Point mutations in a minibinder against a Caldicellulosiruptor methyltransferase

The target is methylated-DNA--protein-cysteine methyltransferase from Caldicellulosiruptor, possibly a single domain of it.

Target sequence: MKISIGYLLSPLGLIKIVGQDDSVVSVEFVSHKDEDEVISPVVKEAILQLEEYFEGKRTTFELKLQLQGTEFQKRVWNELIKVPFGSVISYRELAKKVGKPQGARAVGNAVGKNPAVIIVPCHRVVKSDGTLGGYSAGIHKKMWLLEHEKITF

Starting binder sequence: SVEEFSRAGFRAYSREELEETQREVQEAARRGDEKRQEEIRERFLRELRRRAEARGAILLPREEAFFERTVRVILKMFEHGLLDELIDFYNN

A model of the two together, with the target as the first chain:
């Protein structure tokens, strides 16, 4: 079991990528480098694909993910991955897709605990009335990502 | 980076200046005044850039499109009354 770590300086700040073997485990915004880089093929590939996303050259990610969480959280994140670039889903619609039609608040909690920002596209989840809701890294980043994807809000 | 450049410029505003800009954006949006909205955007982009440069921040030519997007997002946040969120983001 090999842990790898890389960093990408993005238009929204520093992103830390953690890999385990050939899978991405986490992608998060950080204020500074808090661990030494341990570069691996999967981390290099994740950085390349994130760069392509920000440059407007990539709309889908082709990366293995190994996300840690409850079974419910994983169901939510797996449904999130299906939401295409430039599209949104409501918390209520997502709740229905994961088999908990009355669970929009529980879904919102799971969305907020997303371990791999951007790649698991929690920024694409909005309220049913079209307003944004929250974002774990801050509403500014959410609005920036939606603007990047040409989503009106 | 664009984030550092935008932060440097944004931090050079007083709260009063930002509140005035938010009021201007909200009024233009309420009236559907697209020409005024564009005027505010152009002015804010120039002034944010000027303030960032005055604090020694550098924006690379390849980052220009990202900066323009950032300005659009800031103004959209003003439109939605999210000034406190902007201040929190750029001061932290």
């Amino acid at each position: 079991m090999k842990i790898s770590i890389g960093y990408l300086l993005s238009p929204l700040g520093l992103i830390k990528i953690v890999g385990q073997d050939d899978s991405v485990v986490s992608v998060e915004f950080v204020s500074h480098k808090d661990e030494d880089e341990v570069i691996s093929p999967v981390v290099k590939e994740a950085i390349l694909q994130l760069e392509e996303y920000f440059e407007g050259k990539r709309t889908t990610f082709e990366l293995k993910l190994q996300l840690q969480g409850t079974e419910f959280q994983k169901r939510v994140w797996n449904e999130l991955i299906k939401v295409p670039f430039g599209s949104v889903i409501s918390y209520r619609e997502l709740a229905k897709k994961v088999g908990k039609p009355q669970g929009a608040r529980a879904v919102g909690n799971a969305v907020g605990k997303n371990p791999a920002v951007i790649i698991v596209p929690c920024h694409r989840v909005v309220k049913s009335d079209g307003t944004l809701g929250g974002y774990s890294a801050g509403i500014h980043k959410k609005m920036w990502l939606l603007e990047h994807e040409k989503i009106t809000f | 980076s664009v984030e550092e450049f935008s932060r440097a410029g944004f931090r050079a505003y007083s709260r009063e200046e930002l509140e005035e800009t938010q009021r201007e954006v909200q009024e233009a949006a309420r009236r559907g005044d697209e020409k005024r909205q564009e005027e505010i955007r152009e002015r804010f982009l120039r002034e944010l850039r000027r303030r960032a440069e005055a604090r020694g921040a550098i924006l690379l030519p390849r980052e220009e499109a990202f900066f323009e997007r950032t300005v659009r997002v800031i103004l959209k946040m003003f439109e939605h009354g999210l000034l406190d969120e902007l201040i929190d983001f750029y001061n932290n």

All structures, and every rise, fall or lack of change in affinity, are computed rather than measured.

The first variant introduces Val2Ile into the starting binder, which serves as the template until a variant improves on it. Val2, in helix 1, rests against the target's Pro11. Predicted affinity is lower. Ile2 still meets Pro11, but the binder's Glu3 loses contact with target residues Leu12 and Gly13, so the extra bulk may disturb the fit along this loop.

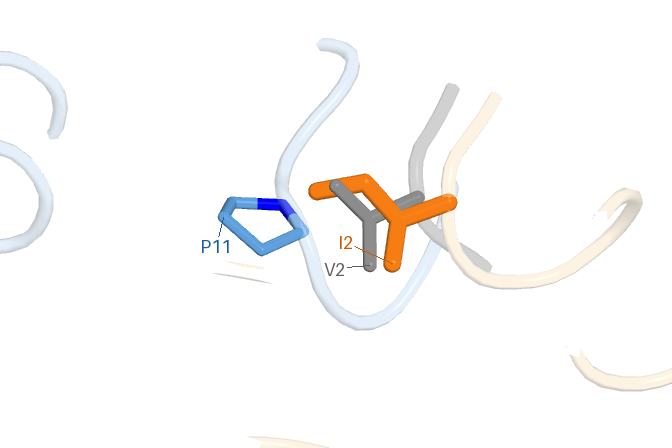
Val2Ile beside the target's Pro11, with the old side chain in gray, the new one in orange and the target in blue. Throughout, dashed lines are the polar contacts of just the one model drawn; the discussion ignores those that don't recur across predictions.

Phe66Leu alters a helix 4 residue that lies against the target's Pro11, Phe54 and Trp144. The variant has much lower predicted affinity. Leucine keeps Pro11 and Trp144 but no longer reaches Phe54. It may fit this nonpolar patch poorly, although the missing contact need not be the cause.

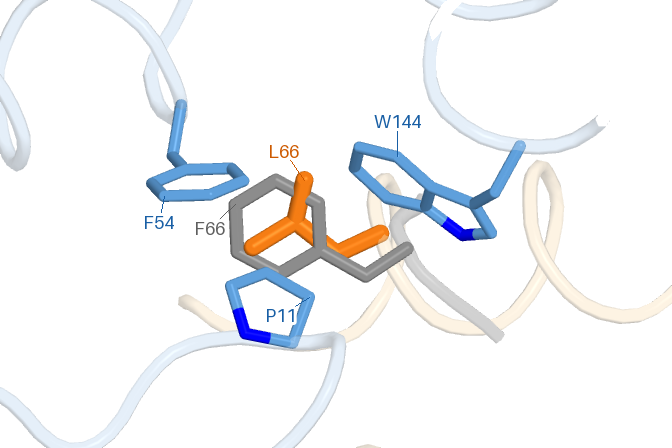
Phe66Leu with target residues Pro11, Phe54 and Trp144.

Phe78Leu, also in helix 4, replaces a residue with no persistent target contact. Predicted affinity is essentially unchanged. Leucine likewise stays clear of the target, which probably explains the tolerance.

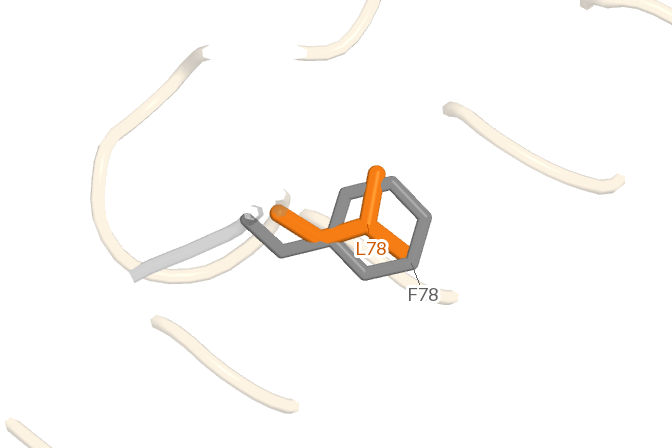
Phe78Leu, with no target residue near enough to be shown.

Lys76Asp reverses the charge of a helix 4 side chain that touches the target's Met143 and Phe153. The result is a far lower predicted affinity. The short aspartate retains Met143, loses Phe153 and sits near the target's Glu147. Repulsion between the two carboxylates plausibly adds to the cost of the lost packing.

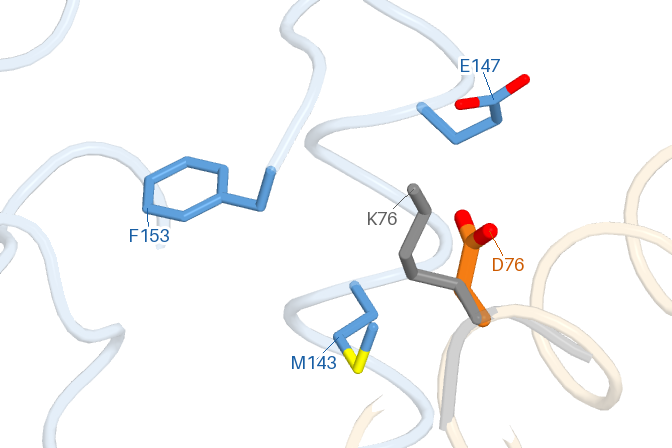
Lys76Asp among the target's Met143, Glu147 and Phe153.

Val73Phe enlarges a helix 4 residue nestled against target residues Met143, Trp144 and Glu147. Predicted affinity comes out lower. The ring keeps these partners, but the binder shifts: among other changes, its Phe66 and Arg72 reach the target's Glu55 and Glu147, while its Ser1 and Val2 leave the target's Leu9 and Pro11. The site seems too tight to take a ring without rearranging.

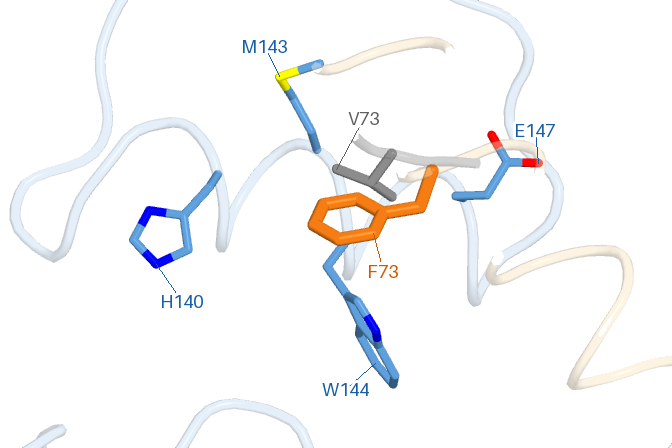
Val73Phe with the target's His140, Met143, Trp144 and Glu147.

In helix 1, Glu3Leu replaces a residue that contacts the target's Leu12 and Gly13 and shares a main-chain hydrogen bond with its Pro11. Predicted affinity is higher, and this variant becomes the template. Leu3 only grazes the same residues, so the contacts do not explain the gain. An uncharged side chain may simply suit this nonpolar loop better.

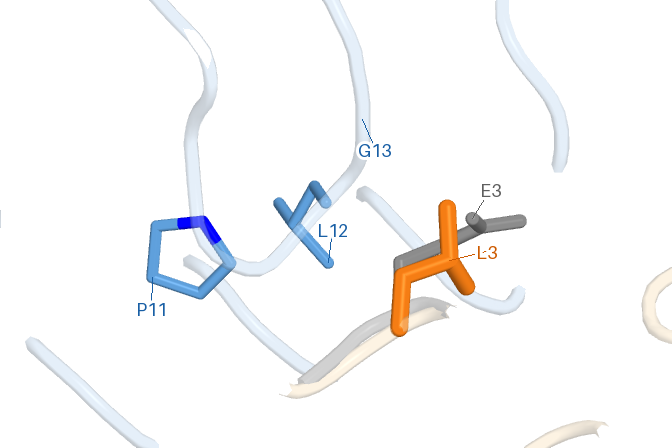
Glu3Leu alongside target residues Pro11, Leu12 and Gly13.

Arg69Tyr changes a helix 4 residue that lies across the target's Trp144, Glu147 and His148 and hydrogen-bonds to the histidine. Affinity is predicted to be much lower. Tyrosine touches the same residues without the hydrogen bond. That loss may not be decisive, since a broad, rigid ring could also fit badly where arginine can bend.

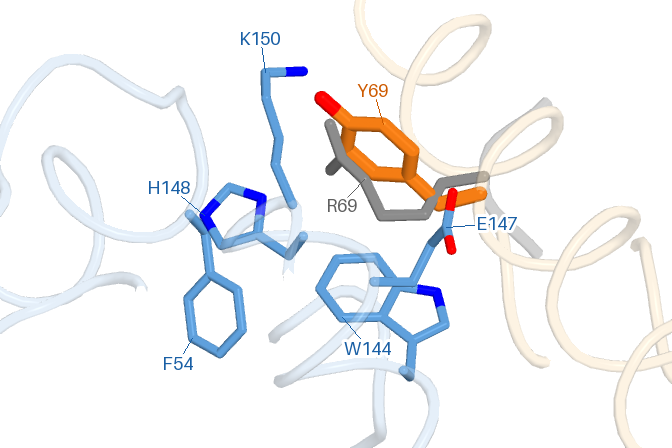
Arg69Tyr with nearby target residues, including Trp144, Glu147 and His148.

In helix 5, Phe89His exchanges a ring resting on the target's His140 and Lys141 for a smaller, polar one. Predicted affinity stays about level, and the template is kept. His89 touches and hydrogen-bonds to His140 but gives up Lys141, and the binder's Val2 leaves the target's Pro11. These changes may offset one another.

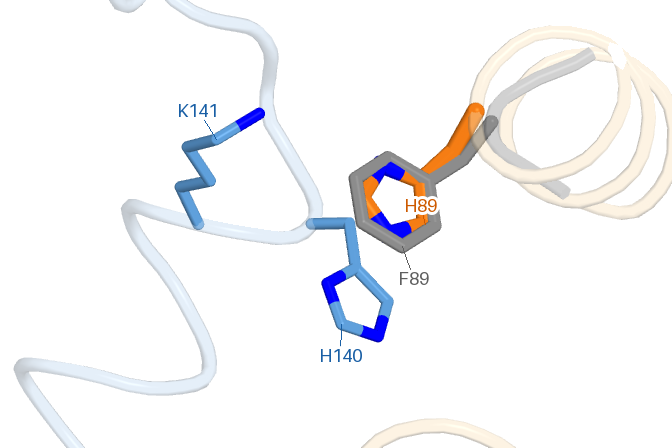
Phe89His next to the target's His140 and Lys141.

His80Arg lengthens a helix 4 residue that only brushes the target's Met143 and Phe153. This gives higher predicted affinity, and the mutation joins Glu3Leu in the template. Arg80 lies against Phe153 and hydrogen-bonds to its backbone, while the binder's Lys76 trades contact with Met143 for a salt bridge to the target's Glu147. Both new polar interactions probably help secure the helix near the end of the target chain.

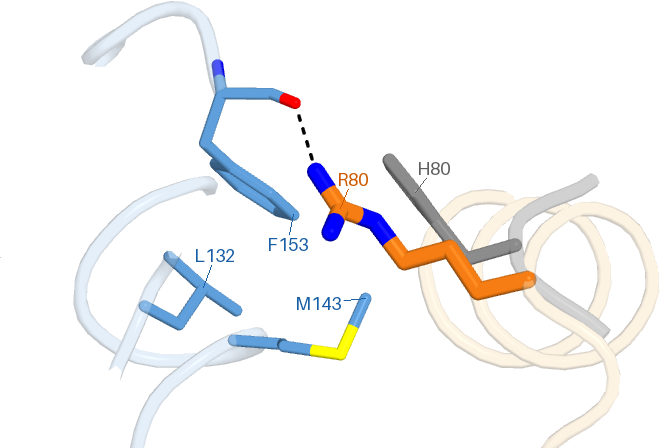
His80Arg with target residues Leu132, Met143 and Phe153.

Phe89Asn removes the ring that meets the target's His140 and Lys141. There is little change in predicted affinity, and the mutation is not adopted. Asparagine touches only His140, and the binder's Val2 again parts from the target's Pro11. Together with the histidine variant, this suggests that position 89 does not need a large hydrophobic group.

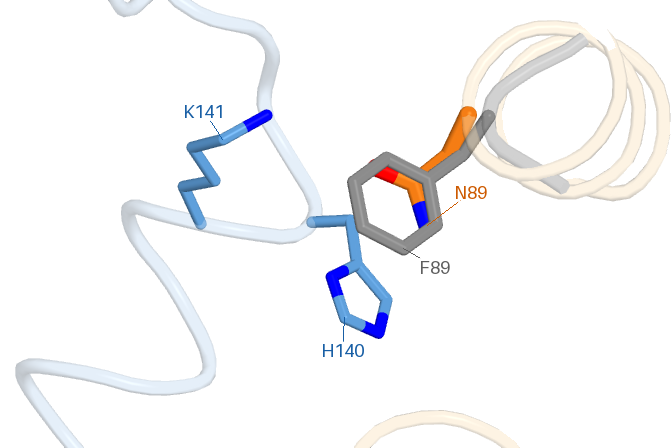
Phe89Asn beside His140 and Lys141 of the target.

Phe66Ile puts a β-branched side chain in place of the ring contacting the target's Pro11, Phe54 and Trp144. Predicted affinity is about the same, so Phe66 stays. Like leucine, isoleucine loses only Phe54, which therefore appears dispensable. Elsewhere, binder residues Leu3, Arg80 and Phe89 gain packing while Ser1, Val2 and Arg72 lose it. This redistribution, or the changed template, may explain why the two isomers fare differently.

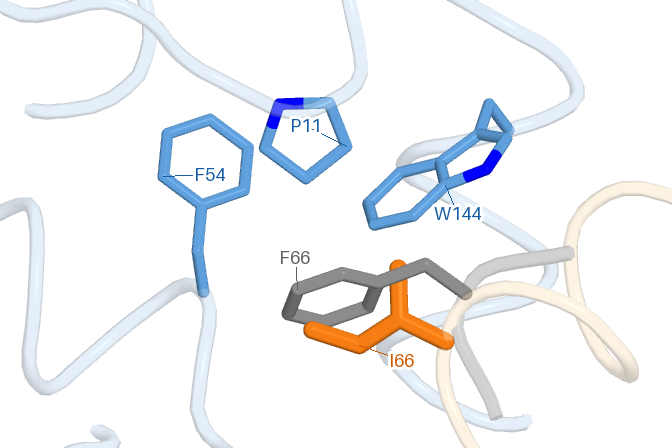
Phe66Ile facing the target's Pro11, Phe54 and Trp144.

Met77Val shortens a helix 4 side chain that spans the target's His140 and Met143. Lower predicted affinity follows. Valine reaches only Met143, suggesting that methionine's length is useful for covering both.

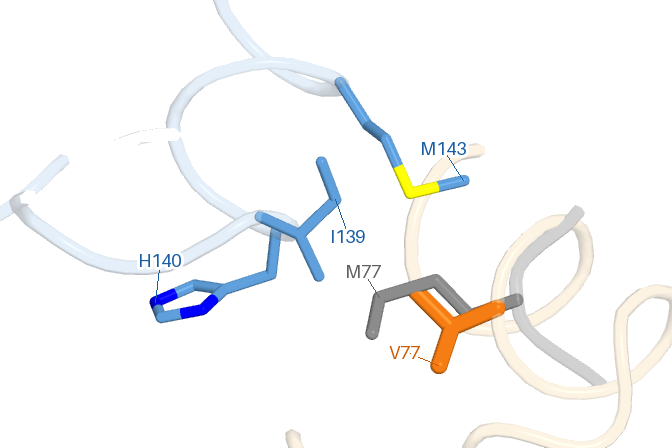
Met77Val with target residues Ile139, His140 and Met143.

Tyr90Phe removes the hydroxyl from a helix 5 residue that, in this template, just skims the target's His140. Predicted affinity hardly moves, and tyrosine is retained. Phe90 is equally peripheral, although the binder's Val73 now meets His140. The hydroxyl seems to contribute little.

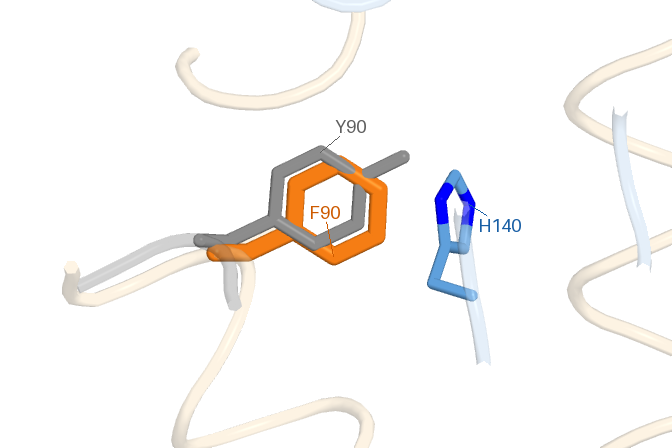
Tyr90Phe near the target's His140.

Glu85Lys reverses a charge in helix 5, where the glutamate leans on the target's Ile139. The variant roughly matches the template in predicted affinity and is set aside. Lysine makes the same contact, which presumably depends on the side chain's aliphatic portion more than on its charge.

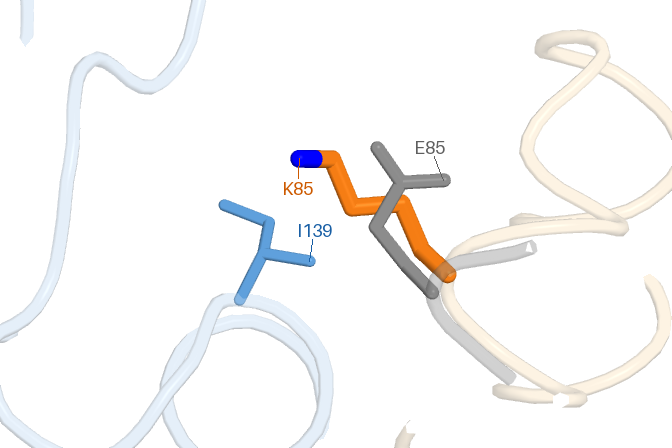
Glu85Lys against the target's Ile139.

Met77Trp places a bulky ring where methionine contacts the target's His140 and Met143. Predicted affinity is far lower. Tryptophan keeps both partners, hydrogen-bonds to His140 and reaches the target's Ile139, which the binder's Glu85 no longer touches. These contacts do not readily explain the drop. Considered alongside valine, the result suggests that the site prefers a long but slender, flexible side chain.

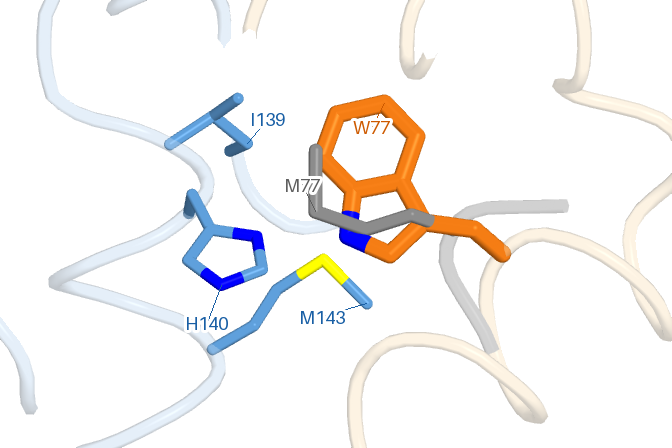
Met77Trp among the target's Ile139, His140 and Met143.

Arg69Ile replaces the arginine that contacts the target's Trp144, Glu147 and His148, hydrogen-bonds to His148 and, in this template, lies near the target's Lys150. Predicted affinity is higher, and the mutation enters the template. Isoleucine preserves the packing while shedding both the hydrogen bond and the close approach of like charges. Because tyrosine also removes the charge yet fares poorly, the compact aliphatic shape probably matters as well.

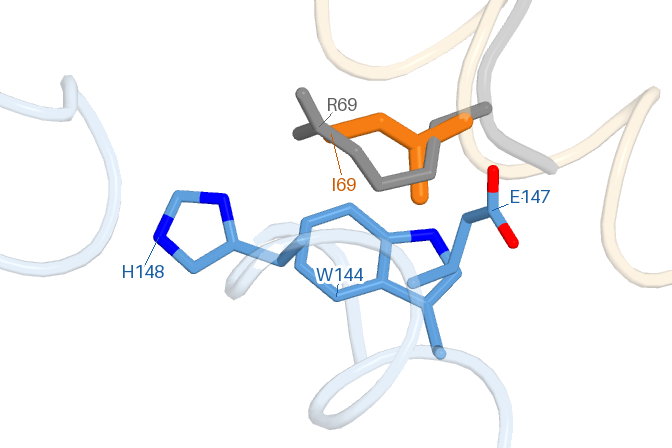
Arg69Ile with target residues Trp144, Glu147 and His148.

Leu82Phe enlarges a binder loop residue in marginal contact with the target's Met143. No appreciable change in predicted affinity results, and leucine remains. The ring settles onto Met143, but extra packing here apparently adds little.

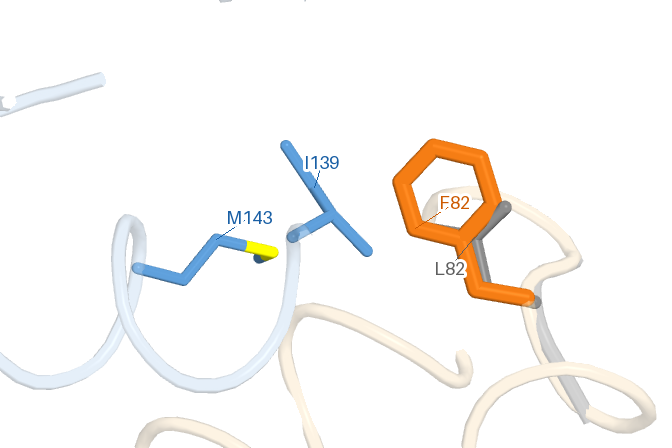
Leu82Phe beside the target's Ile139 and Met143.

Ser1Thr adds a methyl group to the binder's first residue, which touches the target's Leu9. Predicted affinity is similar, and serine is kept. Threonine maintains that contact and adds no other, consistent with a neutral exchange.

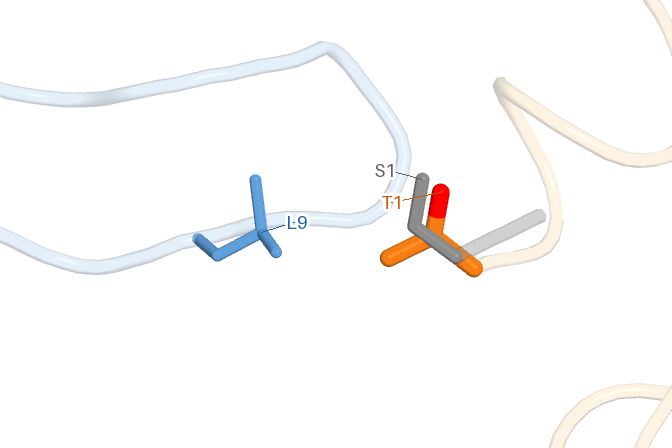
Ser1Thr next to the target's Leu9.

The best design overall is Glu3Leu/Arg69Ile/His80Arg, which has a confidently modelled interface and much higher predicted affinity than the starting binder.

Final binder sequence: SVLEFSRAGFRAYSREELEETQREVQEAARRGDEKRQEEIRERFLRELRRRAEARGAILLPREEAFFEITVRVILKMFERGLLDELIDFYNN

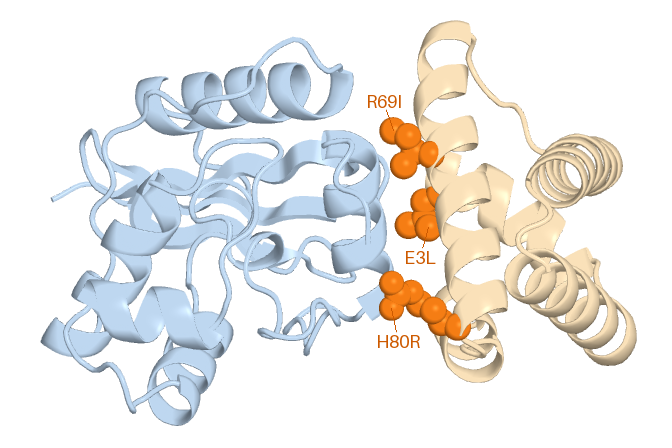
The final complex, with the target in pale blue, the binder in pale orange and the side chains from Glu3Leu/Arg69Ile/His80Arg as orange spheres.

The predictions favor a binder whose helix 4 carries the interface, covering the target's His140, Met143, Trp144, Glu147 and His148. On that helix they prefer compact aliphatic residues at 69 and 73 and a flexible methionine at 77. Position 66 accepts phenylalanine or isoleucine, and Thr70, which is not varied, hydrogen-bonds to the target's Trp144. Long, positive side chains suit binder positions 76 and 80, where they engage the target's Glu147 and Phe153. In helix 1, valine at 2 and leucine at 3 are favored beside the target's Pro11 loop.

Binder positions 1, 78, 82, 85, 89 and 90 tolerate the substitutions tried without benefiting. The predictions disfavor aromatic rings at 69, 73 and 77, a short branched residue at 77, aspartate at 76 and, in the starting background at least, leucine at 66 and isoleucine at 2. On this surface, matching shape and charge appears to count for more than simply adding contacts.